# Fitting an antibody to an LpdD-like domain

The binder covers a surface formed by the target's N-terminal strand, a helix near its C-terminus and the loop that follows. The target is an LpdD-like chaperone-like domain-containing protein from Methanosarcinaceae, and the binder is an antibody Fv. Every structure here, and every gain, loss or tie, is a computational estimate rather than a measurement.

Target sequence: MIQITRKVGRAELILDAKKLGNDYLLTLMGGKEHAGAVAVGVFDEKSQRASSSVISLPGHREEQIALQGARHVSKATRQTTVFIVGIHLDDITPEEIRDTISVSDEMVKSFITFYERSNNTVGEKK

Starting design: VH: EVQLVESGGGVVQPGRSLRLSCAASGFTFSRRWMHWVRQAPGRGLEWVAVINNNGDKTHYVDSVKGRFTISRDNSKNTLYLQMNSLRAEDTAVYFCASLSTGIREDFDYWGQGTLVTVSS VL: DIQMTQSPSSLSASVGDRVTITCRASQSVSELLNWYQQKPGKAPNLLIFAANKLQSGVPSRFSGSGSGTEFTLTISSLQPEDFAAYYCLQFLEDPFTFGQGTRLEIK

The two are predicted to dock like this:
């Protein structure tokens, strides 16, 4: 299990990554932990493309983080990704929302960089 | 036999530039992420920079960002470090390396280093 | 950046002693920590990868433990050839950071 931690203002975000066979389960939690959004990323070997789908629970706005993260991880790993995001801060400000999204994306990219280094993946054109 | 051989070290004045080279043999260079690690005389190790296998991703320690550029030429099996605006604190032995940085066992490759001395 | 603090900075021990060296991270690095041995005038050698996994060819008297923020390298029965500097390295995130090192001297 890989854990990445970031402090974002008054919150601590924790990204956990666990293998499910060859696939990955990621969780990103902050503030009051919960299941705000659940995304599944998949990779299609024929098209060489990743795609994702998200289920957002009522009253939660983590879908952007979950959707993009699951797709990015599946693109890099060529595997299925389950990504559960639950970030809740009471009276969250627009600045805190932007910062949380930005840091969440950075944390997912950090995991992808770790994956690429540890598996000696040949670089792909972007 | 794996070999990493650094060259290009020397004595330079502050503010000047040097380019380090690292010639690789004995492994598939183009499949490995490459690193520079430095060690000031009598001091500990400091990671400096990394470049991925095809050269399109790089990362640096903050103290060298904007001054140092890591690059590679896979057709020549050579890693480079362009060091600009050198400072006294950049004085160190510079190692070319390919670090094992995963949860699976992999080989760790190191050169023997090249000395860079920055003094007035 | 993740800071790695190593202790002790130096120690002396006799052949046959059990030696422990500790590395503390400023934030969790999970199990993503390597231990290196460096002999004078030489490049570092990997001893332990992923906190507790012994690199092939390394004597079994070396072992690693820990996860998260606290890590320990143990030499169970010190040998004369273990005179060296020892470093931890976190590789969770860039920039990679080494501990400041531990110099081990044999009495």
């Amino acid at each position: 299990m890989i854990q990445i931690t970031r402090k974002v203002g008054r919150a601590e975000l924790i990204l956990d990554a666990k293998k499910l066979g060859n696939d990955y389960l990621l969780t990103l939690m902050g503030g009051k932990e919960h299941a705000g959004a659940v995304a599944v990323g998949v990779f299609d070997e024929k098209s060489q493309r990743a795609s994702s789908s998200v289920i957002s629970l009522p009253g939660h706005r983590e879908e952007q983080i979950a959707l993009q993260g699951a797709r990015h991880v599946s693109k890099a790993t060529r595997q299925t990704t389950v990504f559960i995001v639950g970030i809740h801060l009471d009276d969250i400000t627009p600045e805190e929302i932007r910062d949380t999204i930005s840091v969440s994306d950075e944390m997912v990219k950090s995991f992808i960089t770790f994956y690429e280094r540890s598996n000696n993946t040949v670089g792909e054109k972007k | 036999e794996v070999q990493l051989v650094e060259s290009g070290g020397g004595v330079v004045q502050p503010g000047r530039s040097l380019r380090l080279s690292c010639a690789a043999s004995g492994f598939t260079f183009s499949r490995r992420w490459m690193h520079w690690v430095r060690q000031a005389p009598g001091r500990g190790l400091e990671w400096v920079a990394v470049i991925n296998n095809n050269g399109d991703k790089t990362h640096y320690v903050d103290s060298v960002k904007g001054r140092f550029t890591i690059s590679r030429d896979n057709s020549k099996n050579t890693l480079y470090l362009q060091m600009n605006s050198l400072r006294a604190e950049d004085t160190a032995v510079y190692f070319c390396a390919s670090l094992s940085t995963g949860i699976r066992e992999d080989f760790d490759y190191w050169g023997q280093g090249t000395l860079v001395t920055v003094s007035s | 950046d993740i800071q790695m603090t190593q202790s002790p900075s130096s120690l002396s021990a006799s052949v046959g002693d059990r030696v422990t060296i500790t590395c503390r991270a400023s934030q969790s690095v999970s199990e993503l920590l390597n231990w290196y041995q460096q002999k004078p005038g030489k490049a570092p050698n990997l001893l332990i990868f992923a906190a507790n996994k012994l690199q092939s060819g390394v004597p079994s008297r070396f072992s690693g433990s820990g996860s998260g923020t606290e890590f320990t390298l143990t030499i169970s029965s010190l040998q004369p050839e273990d005179f060296a500097a020892y470093y931890c390295l976190q590789f969770l995130e860039d920039p990679f950071t080494f501990g400041q090192g531990t110099r081990l001297e044999i009495k």

Numbering is sequential along each chain. Binder residues carry VH or VL; all others belong to the target. Each step is compared with the reference, the best design so far.

## CDR-L3 and the VH loops along the helix

Step 1. VL F96 rests against R117. Would VL F96→L be worth keeping for binding?

Prediction: Yes, binding improves greatly, and this becomes the reference. Leucine only grazes R117, so the aromatic ring may have been crowding the arginine.

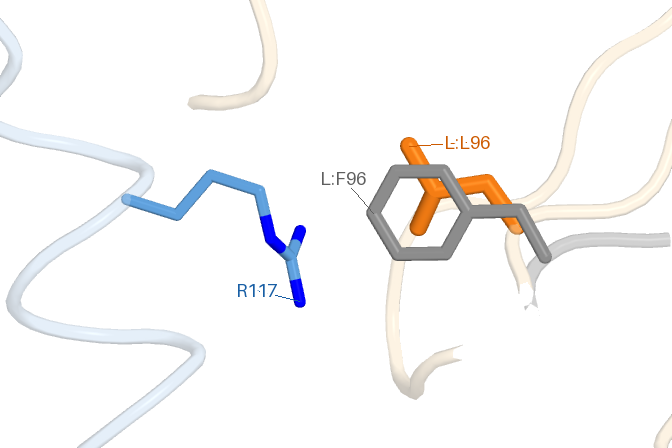
VL F96→L beside R117, with the old side chain gray, the new one orange and target residues blue. These views use one predicted model apiece and draw its polar contacts as dashes; the description keeps to bonds found in a majority of the models.

Step 2. VH G102 brushes S118. Is complex formation favoured or disfavoured by VH G102→S?

Prediction: Neither. Serine packs against S118, apparently to little effect, and the reference stands.

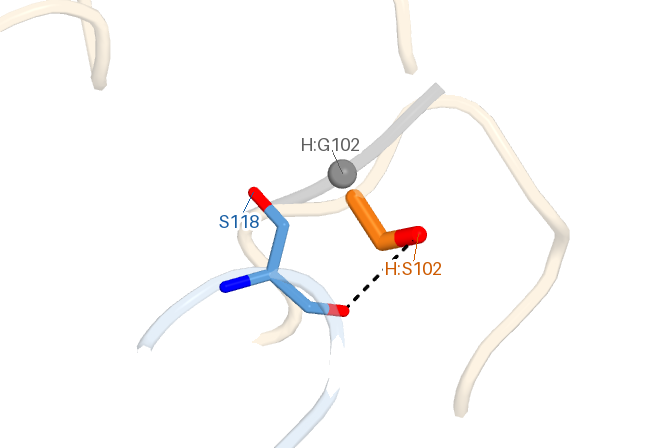
VH G102→S beside S118.

Step 3. VH L99 has no consistent target contact. Does VH L99→M give better affinity than the reference has?

Prediction: No, poorer affinity, so leucine stays. Methionine makes no steady contact either, leaving the loss unexplained.

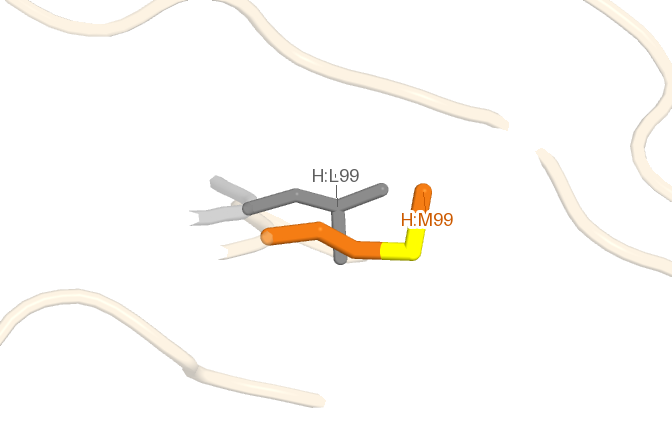
VH L99→M, with no target residue near enough to draw.

Step 4. VH T101 packs against R117, and its backbone hydrogen-bonds to S118. Is binding gained or reduced with VH T101→Q?

Prediction: Sharply reduced, and threonine stays. Glutamine keeps both contacts and adds a hydrogen bond to R117, so the contacts do not explain the drop. A longer, more flexible side chain may fit poorly here.

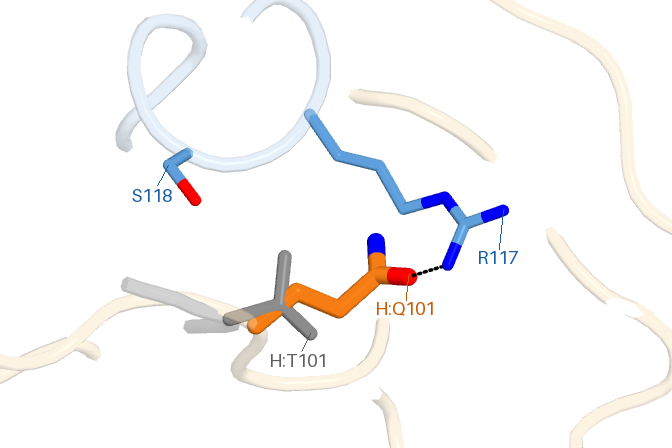
VH T101→Q with R117 and S118.

Step 5. VH W33 lies across T113, E116 and R117, while VH T101 meets R117 and S118. How does a variant with VH W33→F and VH T101→M fare?

Prediction: Much worse, and both are dropped. No reliable binding pose emerges. A smaller ring may cover less of the helix, and methionine may be too long, but their effects cannot be separated.

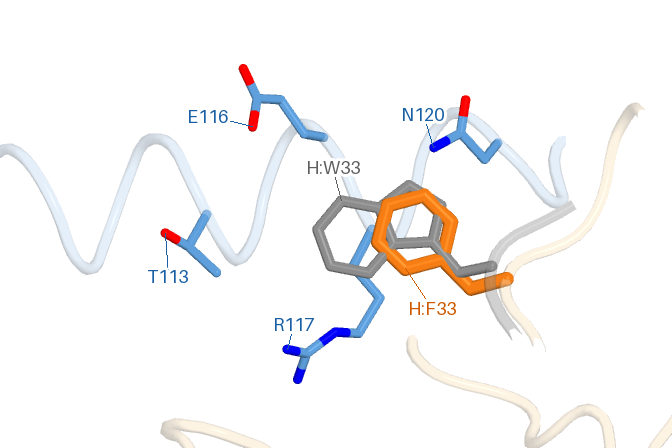
VH W33→F with T113, E116, R117 and N120.

Step 6. VH F107 has no lasting contact with the target. Would the binder bind better or worse after VH F107→R?

Prediction: Better, and the reference takes it on. Arginine also lacks a steady contact, so any effect on loop shape or overall charge is conjecture.

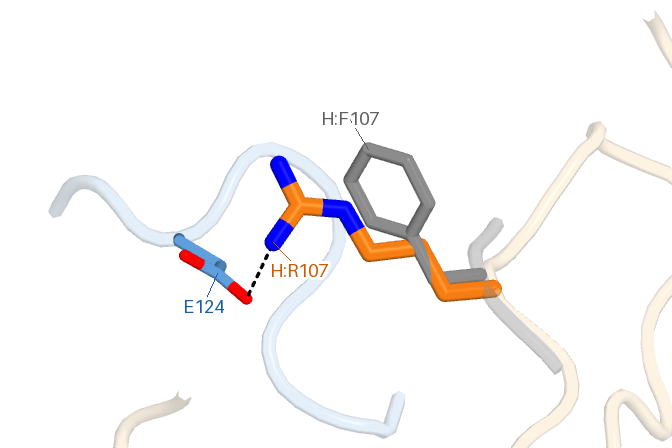
VH F107→R near E124.

## The VL loops between strand and helix

Step 7. VL E93 forms a salt bridge with R6, hydrogen-bonds to S110 and packs against I4; VL L96 grazes R117. Would VL E93→S together with VL L96→F be worth keeping?

Prediction: No, binding declines steeply, with no dependable pose, and the pair is discarded. It removes a charge partner for R6 and reverses step 1; both may contribute.

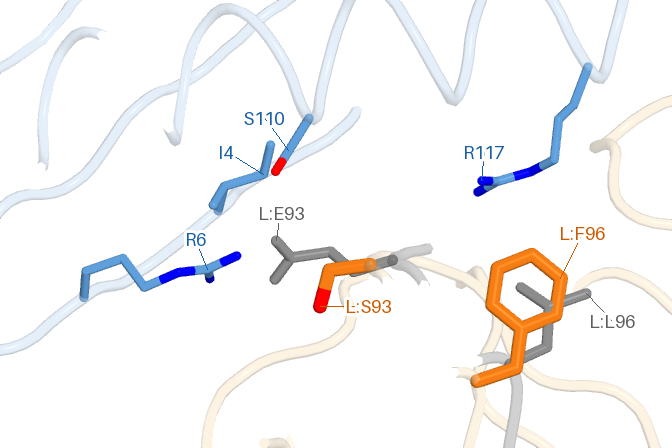
VL E93→S and VL L96→F with I4, R6, S110 and R117.

Step 8. VL S30 hydrogen-bonds to the backbone of Q3, and VL D94 forms a salt bridge with R117. Is complex formation favoured or disfavoured by VL S30→V with VL D94→E?

Prediction: Strongly disfavoured, so neither is kept. Glutamate preserves the salt bridge, while valine trades the hydrogen bond for packing on I2. The missing hydroxyl is a suspect, though the longer acid could also matter.

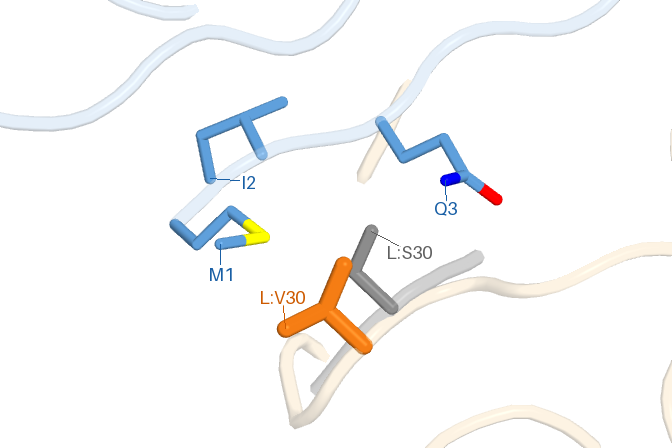
VL S30→V with M1, I2 and Q3.

Step 9. VL F91 packs against F114 and hydrogen-bonds to R117 through its backbone; VL D94 pairs with R117's charge. Do VL F91→G and VL D94→Q give better affinity than the reference has?

Prediction: Yes, better affinity, and both enter the reference. Glycine retains the backbone bond, and glutamine hydrogen-bonds to R117. VH T101 gains hydrogen bonds to R117 and S118, and VL L92 now packs against F114, although VH W33 loses its packing on N120. Removing the ring may let the loops settle around the helix, but neither replacement can be credited alone.

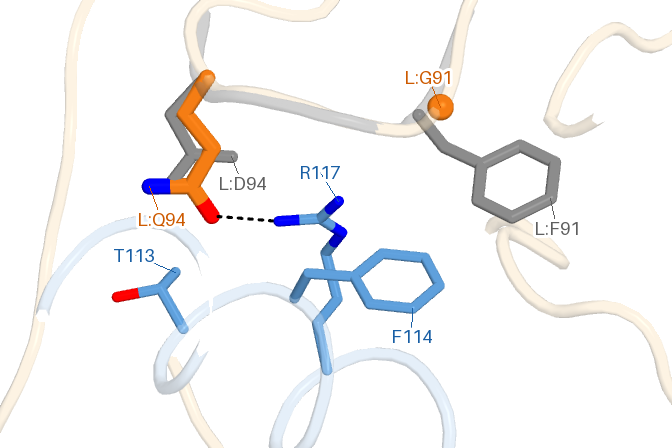
VL F91→G and VL D94→Q with T113, F114 and R117.

## CDR-H1 at the loop beyond the helix

Step 10. VH R31 makes only glancing contact with N120. Is binding gained or reduced with VH R31→T?

Prediction: Neither; it is about unchanged, as is the reference. Threonine skims N120 and T121, suggesting that this edge contributes little.

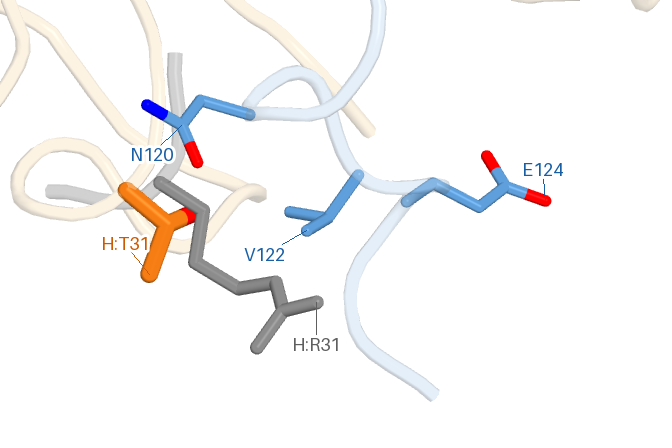
VH R31→T with N120, V122 and E124.

## The loops around R6 and R117

Step 11. VL E93 still engages I4, R6 and S110, but also lies near the similarly charged E106. How does the VL E93→R variant fare?

Prediction: Far worse, with no convincing pose, so glutamate remains. Repulsion from R6 probably outweighs any attraction to E106.

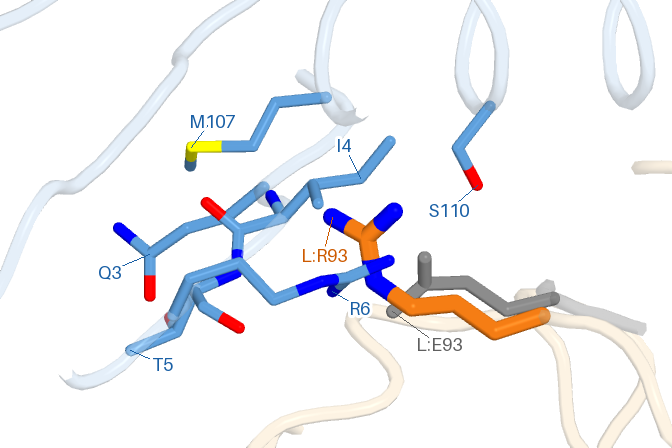
VL E93→R laid onto the reference's pose, with Q3, I4, T5, R6, M107 and S110.

Step 12. VH T101 hydrogen-bonds to R117 and S118, and VL Q94 to R117. Would the binder bind better or worse after VH T101→V and VL Q94→P?

Prediction: Much worse, and neither is adopted. Valine only packs against R117, proline scarcely reaches it, and VL L92 loses F114. Neither new side chain can hydrogen-bond, a plausible cause, and proline may also strain the loop.

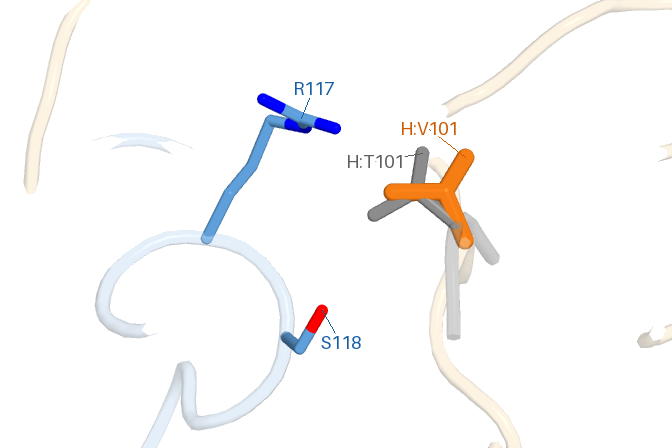
VH T101→V with R117 and S118.

Step 13. VL E93 bridges R6 and S110 beside I4. Would VL E93→S be worth keeping on its own?

Prediction: No, binding declines, and the reference holds. Serine loses those contacts and merely brushes R117. The backbone bond from VH T101 to S118 disappears, as does the bond from VL Q27 to T5's backbone. With step 11, this suggests that the glutamate helps position the whole binder.

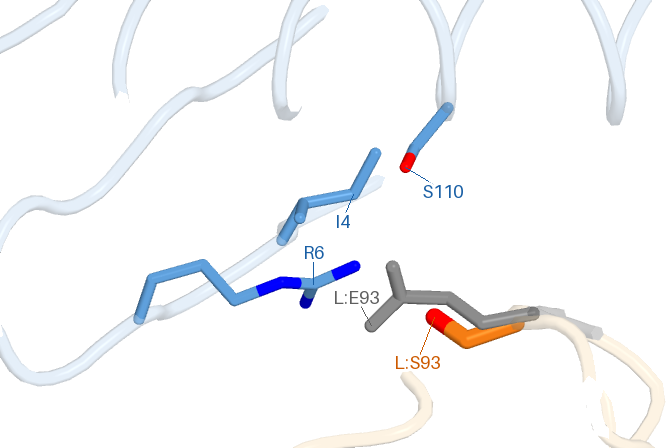
VL E93→S with I4, R6 and S110.

Step 14. VL L96 lightly touches R117. Is complex formation favoured or disfavoured by VL L96→I?

Prediction: Neither, so leucine stays. Isoleucine packs against R117 without evident cost, suggesting that phenylalanine's drawback is its bulk or shape rather than contact itself.

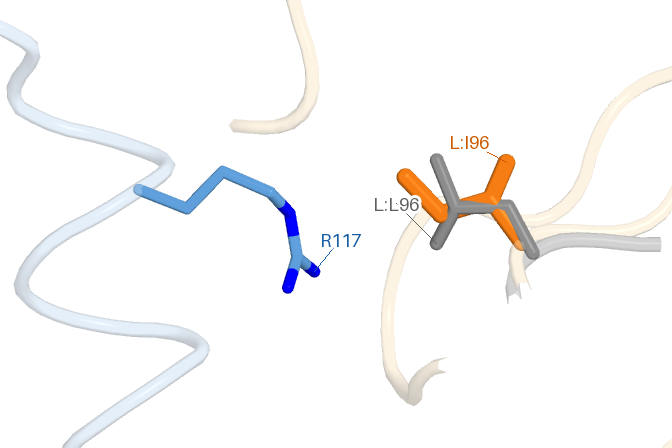
VL L96→I beside R117.

## The VL loops against the N-terminal strand

Step 15. VL L32 packs against I2 and F114. VL L92 packs against I4 and F114, and its backbone hydrogen-bonds to R117. Do VL L32→K and VL L92→D give better affinity?

Prediction: No, far poorer affinity and no trustworthy pose; both leucines remain. Burying charges against this hydrophobic patch is probably costly, though each replacement's share is unknown.

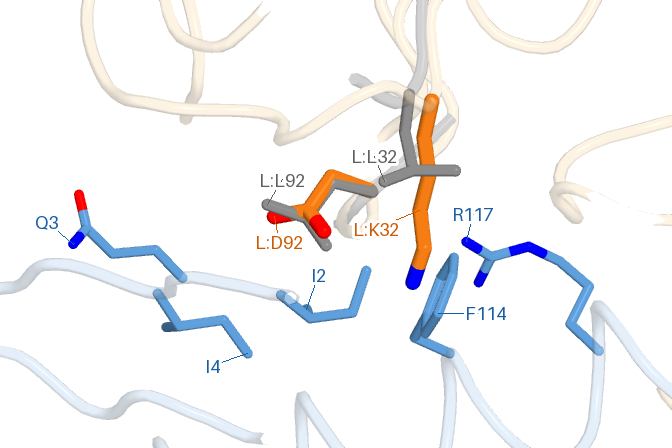
VL L32→K and VL L92→D laid onto the reference's pose, with I2, Q3, I4, F114 and R117.

Step 16. VL S30 hydrogen-bonds to Q3's backbone. Is binding gained or reduced with VL S30→A?

Prediction: Greatly reduced, so serine stays. Like valine in step 8, alanine packs against I2 but loses the bond. VH T101 also loses its bonds to S118, and VL E93 its packing on I4. The hydroxyl seems to hold the strand and binder in register.

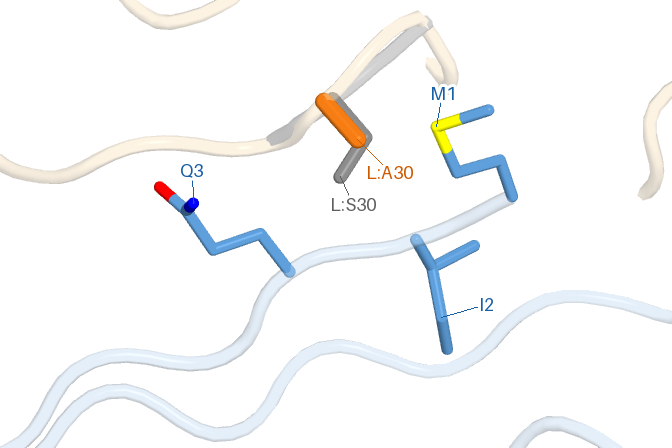
VL S30→A with M1, I2 and Q3.

## The interface as a whole

The best design is the one from step 9, carrying VH F107→R, VL F91→G, VL D94→Q and VL F96→L. It is predicted to bind far better than the start, with a confidently modelled interface.

Final design: VH: EVQLVESGGGVVQPGRSLRLSCAASGFTFSRRWMHWVRQAPGRGLEWVAVINNNGDKTHYVDSVKGRFTISRDNSKNTLYLQMNSLRAEDTAVYFCASLSTGIREDRDYWGQGTLVTVSS VL: DIQMTQSPSSLSASVGDRVTITCRASQSVSELLNWYQQKPGKAPNLLIFAANKLQSGVPSRFSGSGSGTEFTLTISSLQPEDFAAYYCLQGLEQPLTFGQGTRLEIK

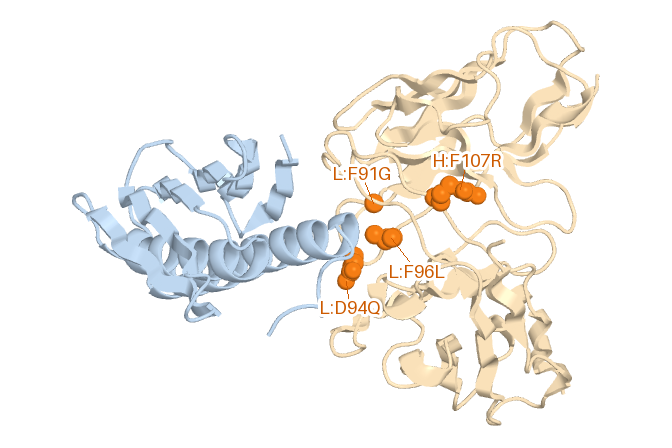
The final complex, with the target pale blue, the binder pale orange and side chains that differ from the start as orange spheres.

Along the strand, the predictions favour a small hydroxyl at VL 30 for Q3's backbone and glutamate at VL 93 for R6 and S110. VL Q27 adds a bond to T5's backbone, and leucines at VL 32 and VL 92 cover the hydrophobic patch of I2, I4 and F114.

On the helix, R117 is the hub. The predictions favour surrounding it with hydrogen-bond partners: VH T101, VL Q94 (introduced together with VL G91) and the backbones of VL 91 and VL 92. VL 96 suits leucine or isoleucine. VH W33 covers the helix, and VH K57, never varied, pairs with E116. Away from steady contacts, VH L99 and VH R107 are preferred for unclear reasons.

The predictions argue against an aromatic ring at VL 96, a long side chain at VH 101, nonpolar residues at VL 30, a positive charge facing R6 and paired charges on the hydrophobic patch.